Researcher: Which surface does this nanobody cover on its target, the bacterial nucleoid-associated protein BHW58_05980?

The target sequence: MMNMQGLMKQAQMMQKKMEEAQKKLAESEVTGSSGGGMVKVTLNGKFEAKKVEIDKSLVNPEETDILEDLLLAAFNDAQGKVDAMMSDGMKDITGGLNLGGLKLPF

The starting nanobody: QVQLQESGGGLVQPGGSLTLSCAASGYTLSNNIVGWFRQAPGKENEGVAAIFTGSGDTTYADSVKGRFTISRDNAKDTVYLRMNSLKPEDTAIYYCASLGYNRRLGAFLLYWGQGTQVTVSS

Predicted complex (target, then binder):
């Protein structure tokens, strides 16, 4: 019933959706924070760090462990937000968990 | 080498049960969408069940709700489809497919298996 041109078109549409989601993810940024916003970390959708902001009150050579803990927390917070964007990207490709919109590309 | 491999298909009588497995090798299934699809002779393929392996959220086709259960074991990189109260209309080739994000490549990757036959017949 479906000819070869129809099958190739379906495969190309799925690949295009995957490529668009990848581009959107790479261009998106999230900011994680800790210490009530005293430490902020910005990541993009590829988990590349773009910016780190530290409140000057945390710059204390004798208490570096506090800054280290807050940096770790801010990175983990940002990482969780990138995970959420990645999940949203998968929903965009598949139409969510709506099985009616998802077909195998063969 | 990355593969998805289905197993657990076979011949069963109406009312019987089977459990299908979808095992990944060469990558992890955590934080993926994994879905089961089926194709009966002369019909288009249809989605049967899907799971977000990170959150555990699931969805089912109406025709299998209450009879089929999808689950995951992220430690084994395996997703299961437990099929109870099987009917002749469940006869099909069952495929699993996985969509995930590879952080190193910066890409969404789609994998699928070659299918496992389920036949429900007296």
């Amino acid at each position: 019933m479906m000819n070869m041109q129809g099958l190739m078109k379906q495969a190309q549409m799925m690949q295009k959706k995957m490529e668009e989601a990848q581009k959107k993810l790479a261009e998106s940024e999230v900011t994680g924070s800790s210490g009530g916003g005293m430490v902020k970390v910005t990541l993009n959708g590829k988990f590349e760090a773009k910016k780190v902001e530290i409140d000057k009150s945390l710059v204390n050579p004798e208490e570096t462990d506090i800054l280290e803990d807050l940096l770790l927390a801010a990175f983990n917070d940002a990482q969780g937000k990138v995970d959420a964007m990645m999940s949203d990207g998968m929903k965009d490709i598949t139409g969510g968990l709506n099985l009616g919109g998802l077909k195998l590309p063969f | 080498q990355v593969q998805l491999q289905e197993s657990g298909g076979g011949l069963v009588q109406p009312g019987g049960s089977l459990t299908l497995s979808c095992a990944a090798s060469g990558y992890t299934l955590s934080n993926n969408i994994v879905g089961w699809f089926r194709q009966a002779p002369g019909k288009e393929n249809e989605g049967v069940a899907a799971i977000f392996t990170g959150s555990g959220d699931t969805t089912y086709a109406d025709s299998v709700k209450g009879r089929f259960t999808i689950s995951r074991d992220n430690a084994k990189d395996t997703v299961y489809l437990r099929m109870n109260s099987l009917k002749p209309e469940d006869t099909a080739i069952y495929y699993c497919a996985s969509l995930g994000y590879n952080r190193r490549l910066g890409a969404f990757l789609l994998y699928w298996g070659q299918g496992t036959q389920v036949t429900v017949s007296s």

Modeller: It covers a largely hydrophobic helical patch, including target M18, L25, M86, M90 and I93, and the tail from L97 to F106. CDR3 lies against the helices, while CDR2 and the framework meet the tail. Numbering is sequential along each chain, with no antibody scheme. Every structure and effect on binding here is a computational prediction, not a measurement.

Researcher: Binder Y101, in CDR3, rests on target L25 and M86. Tell me whether Y101W affects binding.

Modeller: It seems to: predicted binding weakens, so the starting design remains the current lead. No reliable pose emerges to show why.

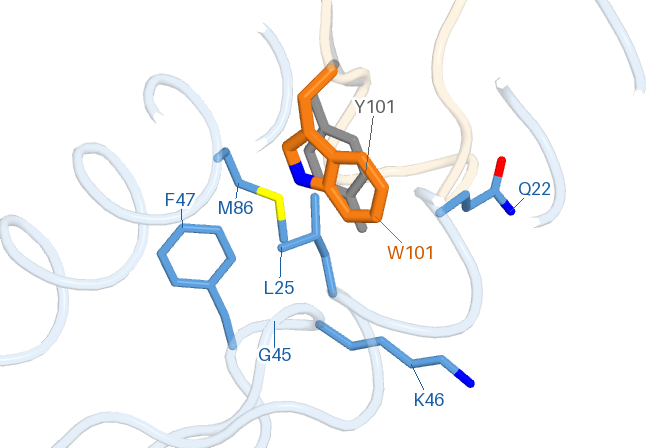
Y101W near target L25 and M86, with the old side chain gray, the new one orange and target residues blue. Throughout, dashed lines are the polar contacts of just the one model drawn; the text counts only contacts that most of the models share.

Researcher: Binder I51 in CDR2 grazes target L97, while G100 and G106 in CDR3 graze M90 and Q22/K46 respectively. Does I51M with G100V and G106E bind more tightly or loosely?

Modeller: Much more loosely, by prediction, with no dependable pose. Replacing two glycines may restrict CDR3's shape, but no mutation is isolated.

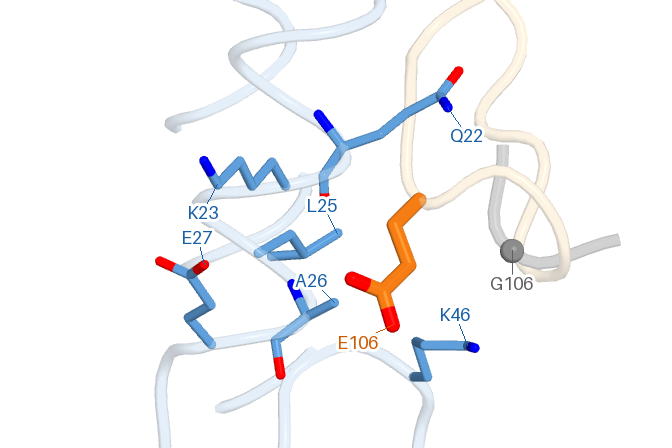
G106E laid onto the earlier design's pose, near target Q22, A26 and K46.

Researcher: Suppose someone swaps in L99I, G100F and F108T. Binder L99 contacts target M90 and I93, and G100 skims M90. Binder F108 nestles among target A21, Q22, L25, G89, M90 and I93, with a backbone hydrogen bond to Q22. An upgrade?

Modeller: No, a predicted downgrade, and the pose is uncertain. Threonine probably cannot fill the ring's pocket, though the other mutations may contribute.

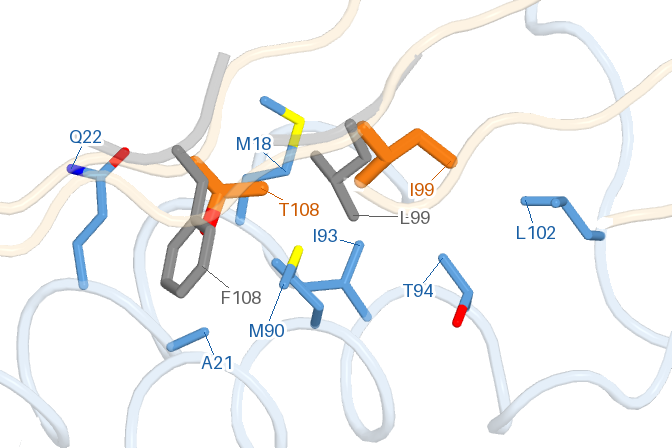
F108T and L99I laid onto the earlier design's pose, near target Q22, M90 and I93.

Researcher: Binder A107 in CDR3 just brushes target Q22. Does A107L affect binding?

Modeller: Not appreciably in the model, so it is not kept. Leucine does lie against Q22, but a greasy group on a polar side chain may offer little.

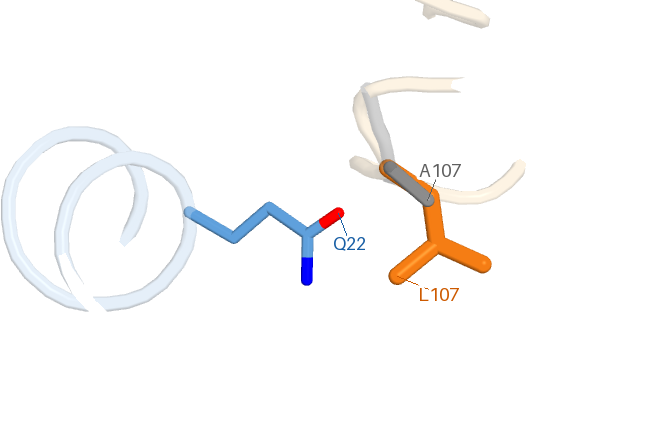
A107L beside target Q22.

Researcher: Binder L110, also in CDR3, leans on target M18. Is L110F tighter or looser?

Modeller: Tighter, as predicted, and it becomes the current lead. The ring keeps M18 and reaches target M14 and L102, bridging helix and tail. Flexible methionines mould well around aromatic rings, which probably helps. Binder E44 also picks up target M1 and M2.

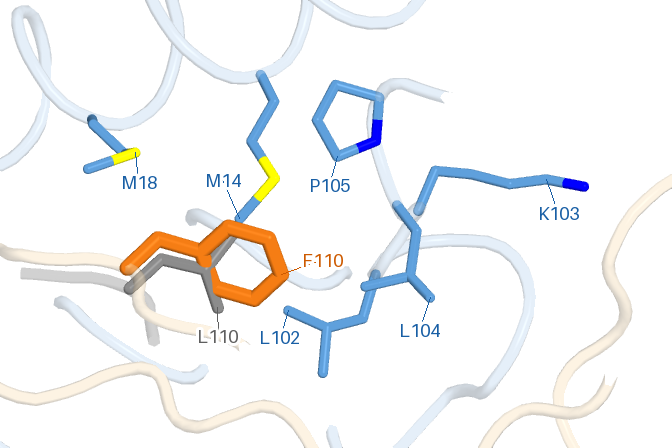
L110F among target M14, M18 and L102.

Researcher: Suppose we combine N31A, Y101F and A107S. Binder N31 in CDR1 grazes target M90, and A107 grazes Q22. Binder Y101 now hydrogen-bonds to the target G45 backbone, besides touching L25 and M86. An upgrade?

Modeller: No, a computed downgrade. Binder F101 keeps L25 and M86 and adds target F47, but lacks the hydroxyl for that bond. The other two positions still make only glancing contact, and the cause cannot be assigned from this variant.

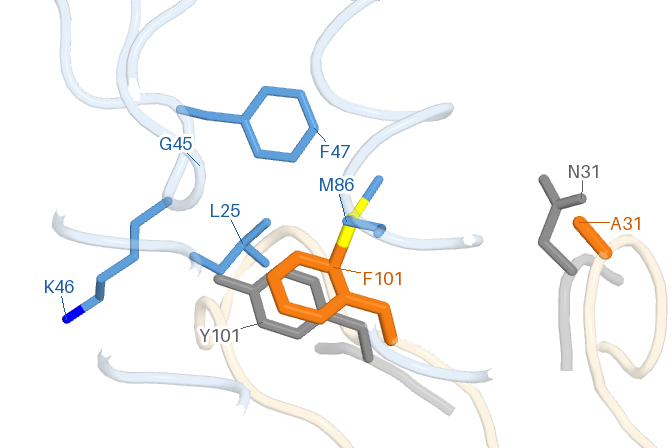
Y101F and N31A, with target L25, G45, F47 and M86.

Researcher: Binder F52 in CDR2 covers target S87, M90, K91 and L97. Tell me whether F52N matters.

Modeller: It doesn't appear to: predicted binding is similar, and the current lead stands. Asparagine only skims S87, while framework contacts with the target's tail grow. The ring seems dispensable despite its reach.

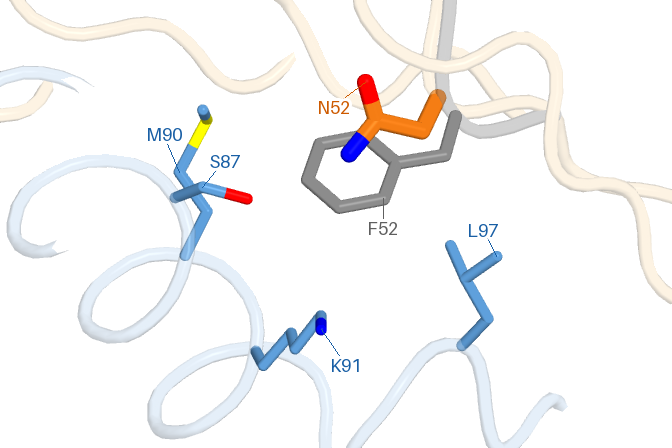
F52N near target S87, M90, K91 and L97.

Researcher: In CDR3, A97 grazes target L104, L109 grazes M18, and F110 holds M14, M18 and L102. Is A97W with L109F and F110W tighter or looser?

Modeller: Looser, the model says. Binder W97 meets target L102 and L104, W110 adds L104 and P105, and F109 remains marginal. However, binder F37 loses target L102, and E44 loses M1 and M2. The added bulk may displace neighbouring contacts.

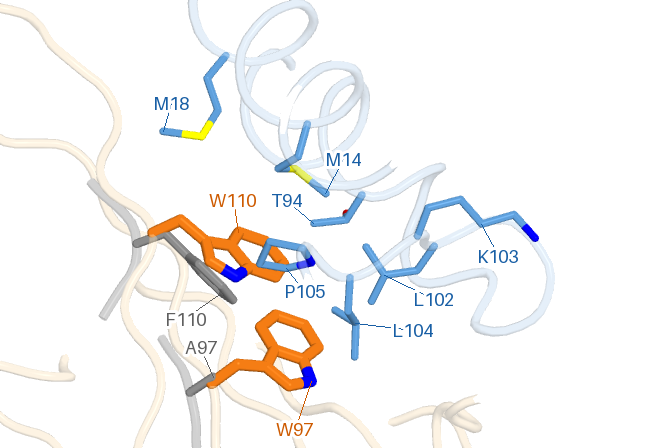
F110W and A97W near target M14, M18, L102 and L104.

Researcher: Suppose Y101F comes alone, at the binder tyrosine touching target L25, M86 and G45. An upgrade?

Modeller: More of a wash in the prediction, and it is not kept. The ring retains L25 and M86 without the G45 hydrogen bond. The earlier decline therefore probably involves N31A or A107S, alone or in combination.

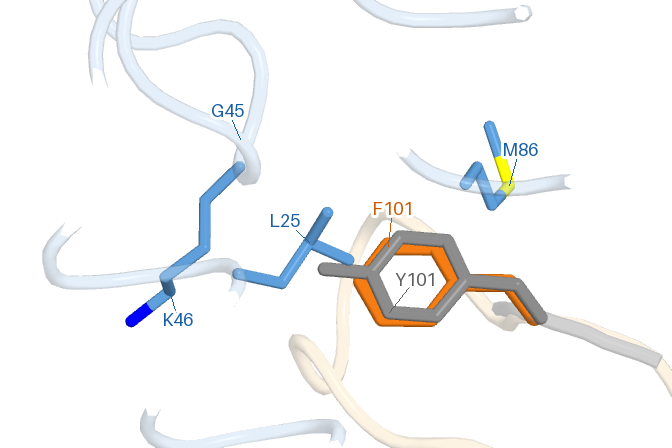
Y101F near target L25, G45 and M86.

Researcher: Binder L99 sits on target I93, with N31 lightly touching M90 and G106 lightly touching Q22 and K46. Does N31Q with L99F and G106H affect binding?

Modeller: It seems to: predicted binding weakens greatly, with no trustworthy pose. Crowding at binder 99 and a stiffer loop at 106 are both plausible.

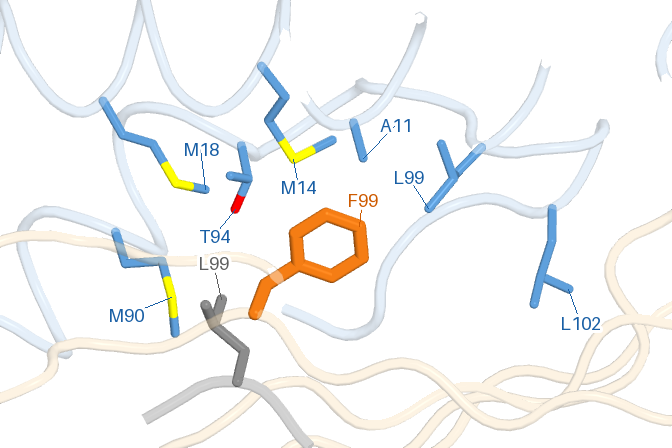
L99F near target M14, M18 and M90.

Researcher: Binder T58 in CDR2 brushes target L97, binder L99 contacts I93, and F108 fills its helical pocket, which now includes M18. Is T58K with L99Y and F108Y tighter or looser?

Modeller: Far looser, computationally, and the binder cannot be placed reliably. Both tyrosines would bring hydroxyls into greasy surroundings, a possible cost, though neither is tested alone.

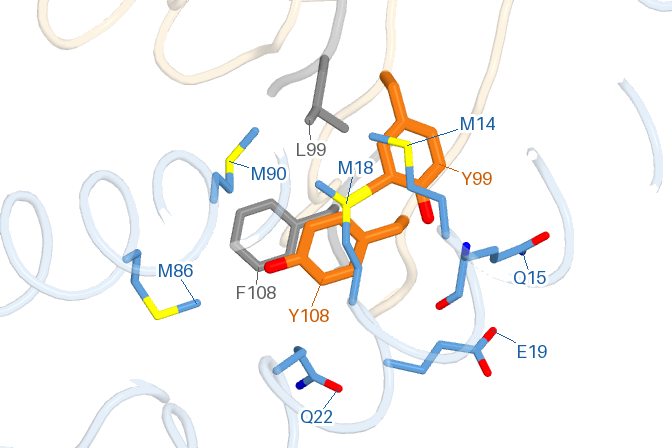
F108Y and L99Y near target M18, Q22 and M90.

Researcher: Suppose we use I33F, F108Y and F110D. Binder I33 in CDR1 touches target M90, T94 and L97, F108 sits between the helices, and F110 meets M14, M18 and L102. An upgrade?

Modeller: No, a large predicted downgrade, without a settled pose. Burying aspartate's charge among methionines and leucine should be costly, but the blame may be shared.

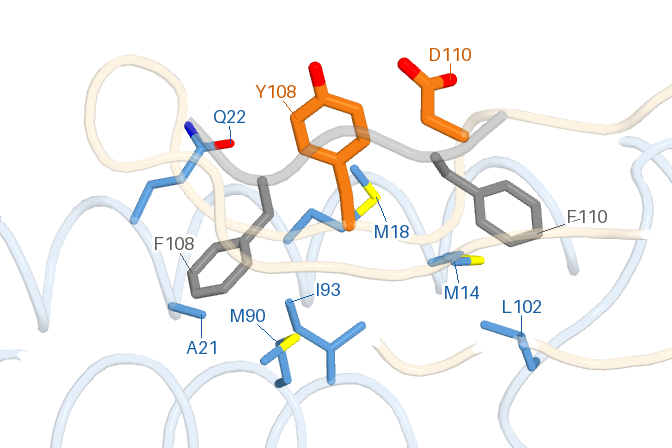
F108Y and F110D laid onto the earlier design's pose, near target M14, M18, M90 and L102.

Researcher: Binder A50 in CDR2 skims target L97 and L99. The binder's own L99 touches target I93, and A107 skims Q22. Tell me whether A50I with L99Y and A107L changes binding.

Modeller: It seems to: predicted binding drops sharply, and the pose is unresolved. A107L was neutral alone in the starting design, so suspicion falls on the other two.

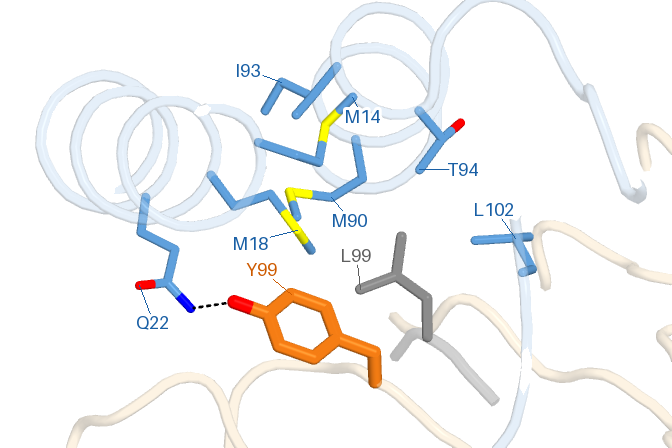
L99Y near target M18, M90 and I93.

Researcher: Is F108H alone tighter or looser? That binder ring contacts target M18, A21, Q22, L25, G89, M90 and I93.

Modeller: Much looser in the prediction, with no credible pose. This isolates the position. Histidine is flat too, but smaller and polar, so the pocket apparently wants a fully nonpolar ring.

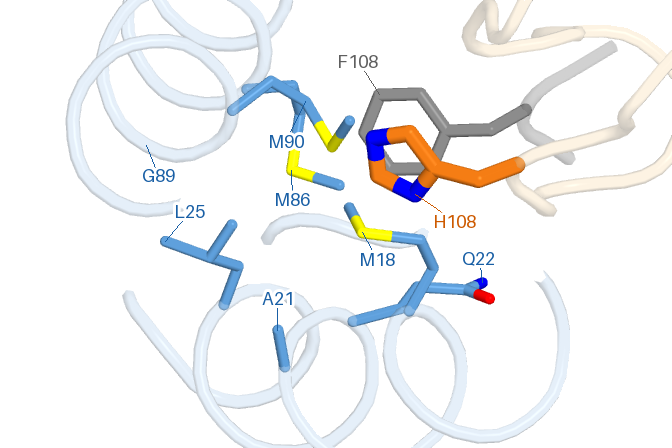
F108H among target M18, A21, L25 and M90.

Researcher: Suppose Y101I replaces the binder tyrosine on target L25, M86 and G45. An upgrade?

Modeller: No, a modelled downgrade. Isoleucine keeps only M86. Since phenylalanine is tolerated, the loss probably reflects the ring's reach more than its hydroxyl.

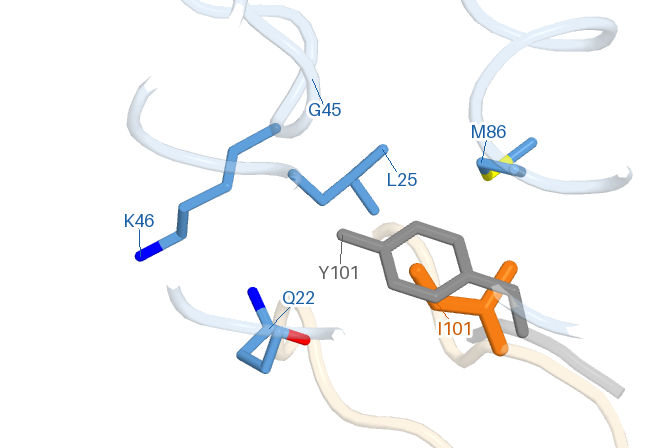
Y101I near target L25, G45 and M86.

Researcher: Does Y101W with A107R and F110L affect binding? Binder Y101 has those same partners, A107 brushes target Q22, and F110 spans M14, M18 and L102.

Modeller: It seems to: predicted binding weakens. Binder W101 touches only target M86, R107 lies on Q22, and L110 retains only M18. Undoing the helpful L110F is a likely contributor.

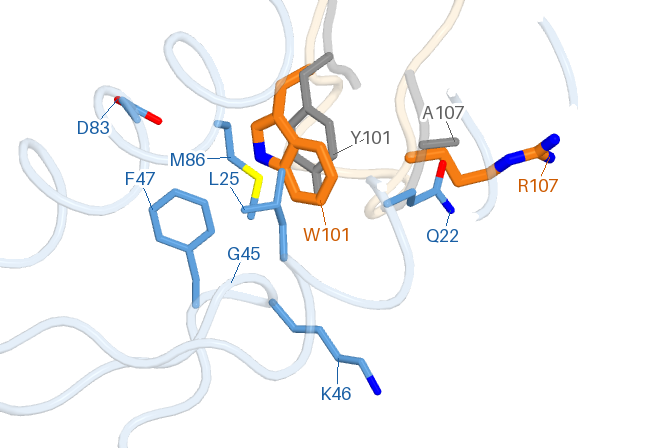
Y101W and A107R near target Q22, L25 and M86.

Researcher: Binder G54 in CDR2 has no lasting target contact. Y101 meets target L25, M86 and G45, and A107 grazes Q22. Is G54R with Y101W and A107Q tighter or looser?

Modeller: Tighter, by prediction, and all three enter the current lead. Binder R54 lies against target D83, where its positive charge may suit the acid. W101 contacts target Q22, L25, G45 and M86 and hydrogen-bonds to the G45 backbone, while Q107 rests on Q22. Binder N31 gains hydrogen bonds to target D83 and S87. No mutation earns sole credit, and tryptophan's earlier setbacks suggest it depends on its neighbours.

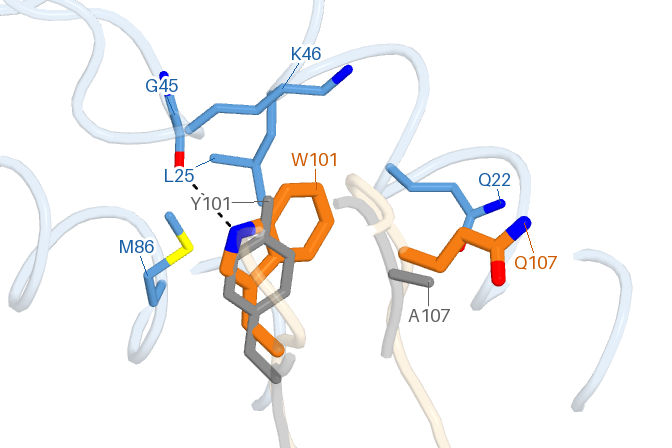
Y101W and A107Q near target Q22, L25, G45 and M86.

Researcher: Suppose F52N goes into this background, where binder F52 touches target K91, G96 and L97. An upgrade?

Modeller: Yes, a predicted upgrade, and it joins the current lead. Asparagine only skims target S87, K91 and L97, while binder W101 trades target L25 for A26. These contacts don't explain the gain. As the mutation was neutral before, context evidently matters.

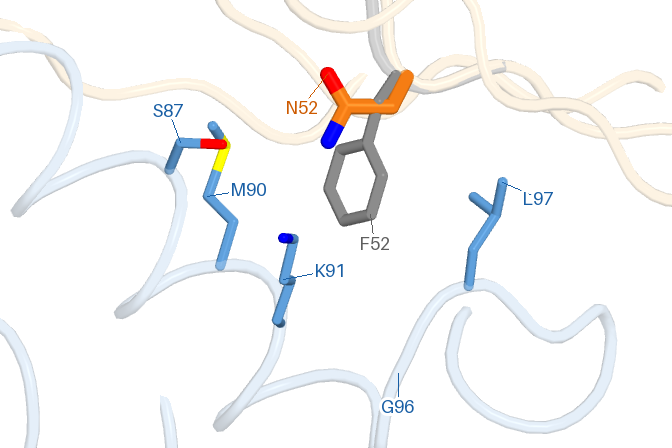
F52N near target S87, K91, G96 and L97.

Researcher: Binder F108 still occupies the pocket from target M18 to I93. Tell me whether F108G affects binding.

Modeller: It seems to: predicted binding weakens drastically, and no convincing pose remains. Glycine presumably empties the pocket and loosens the loop.

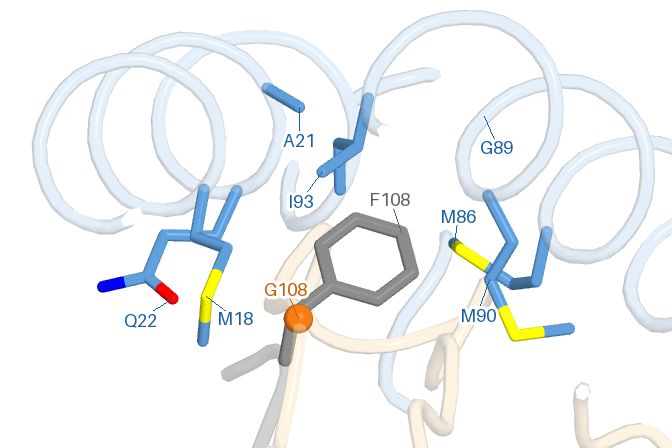
F108G laid onto the earlier design's pose, near target M18, A21, M90 and I93.

Researcher: Which design comes out best overall?

Modeller: The one carrying F52N, G54R, Y101W, A107Q and L110F. It is predicted to bind far better than the start, with moderate confidence in the interface.

Its sequence: QVQLQESGGGLVQPGGSLTLSCAASGYTLSNNIVGWFRQAPGKENEGVAAINTRSGDTTYADSVKGRFTISRDNAKDTVYLRMNSLKPEDTAIYYCASLGWNRRLGQFLFYWGQGTQVTVSS

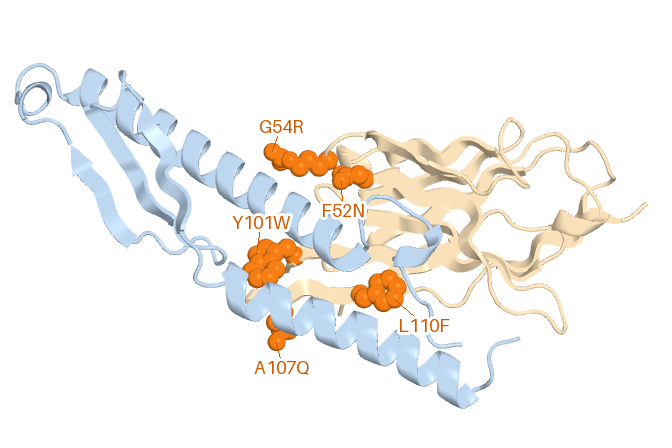
The final complex, with the target pale blue, the binder pale orange and side chains that differ from the start as orange spheres.

Researcher: What does this target want from a binder?

Modeller: The predictions favor a hydrophobic CDR3 core: phenylalanine at binder 108 between the helices, and another at 110 linking target M14 and M18 to L102. They favor keeping leucine at binder 99, though its replacements never come alone. Binder 101 suits an aromatic ring over target M86, with tryptophan succeeding only alongside R54 and Q107. In that setting, small polar N52 is preferred. Framework F37, Y95 and W112 supply nonpolar surfaces for the target's tail.

The predictions argue against smaller or more polar residues at binder 108 and against isoleucine at 101. Less certainly, they discourage charge at 110, extra bulk around the core, and replacing binder G100 or G106.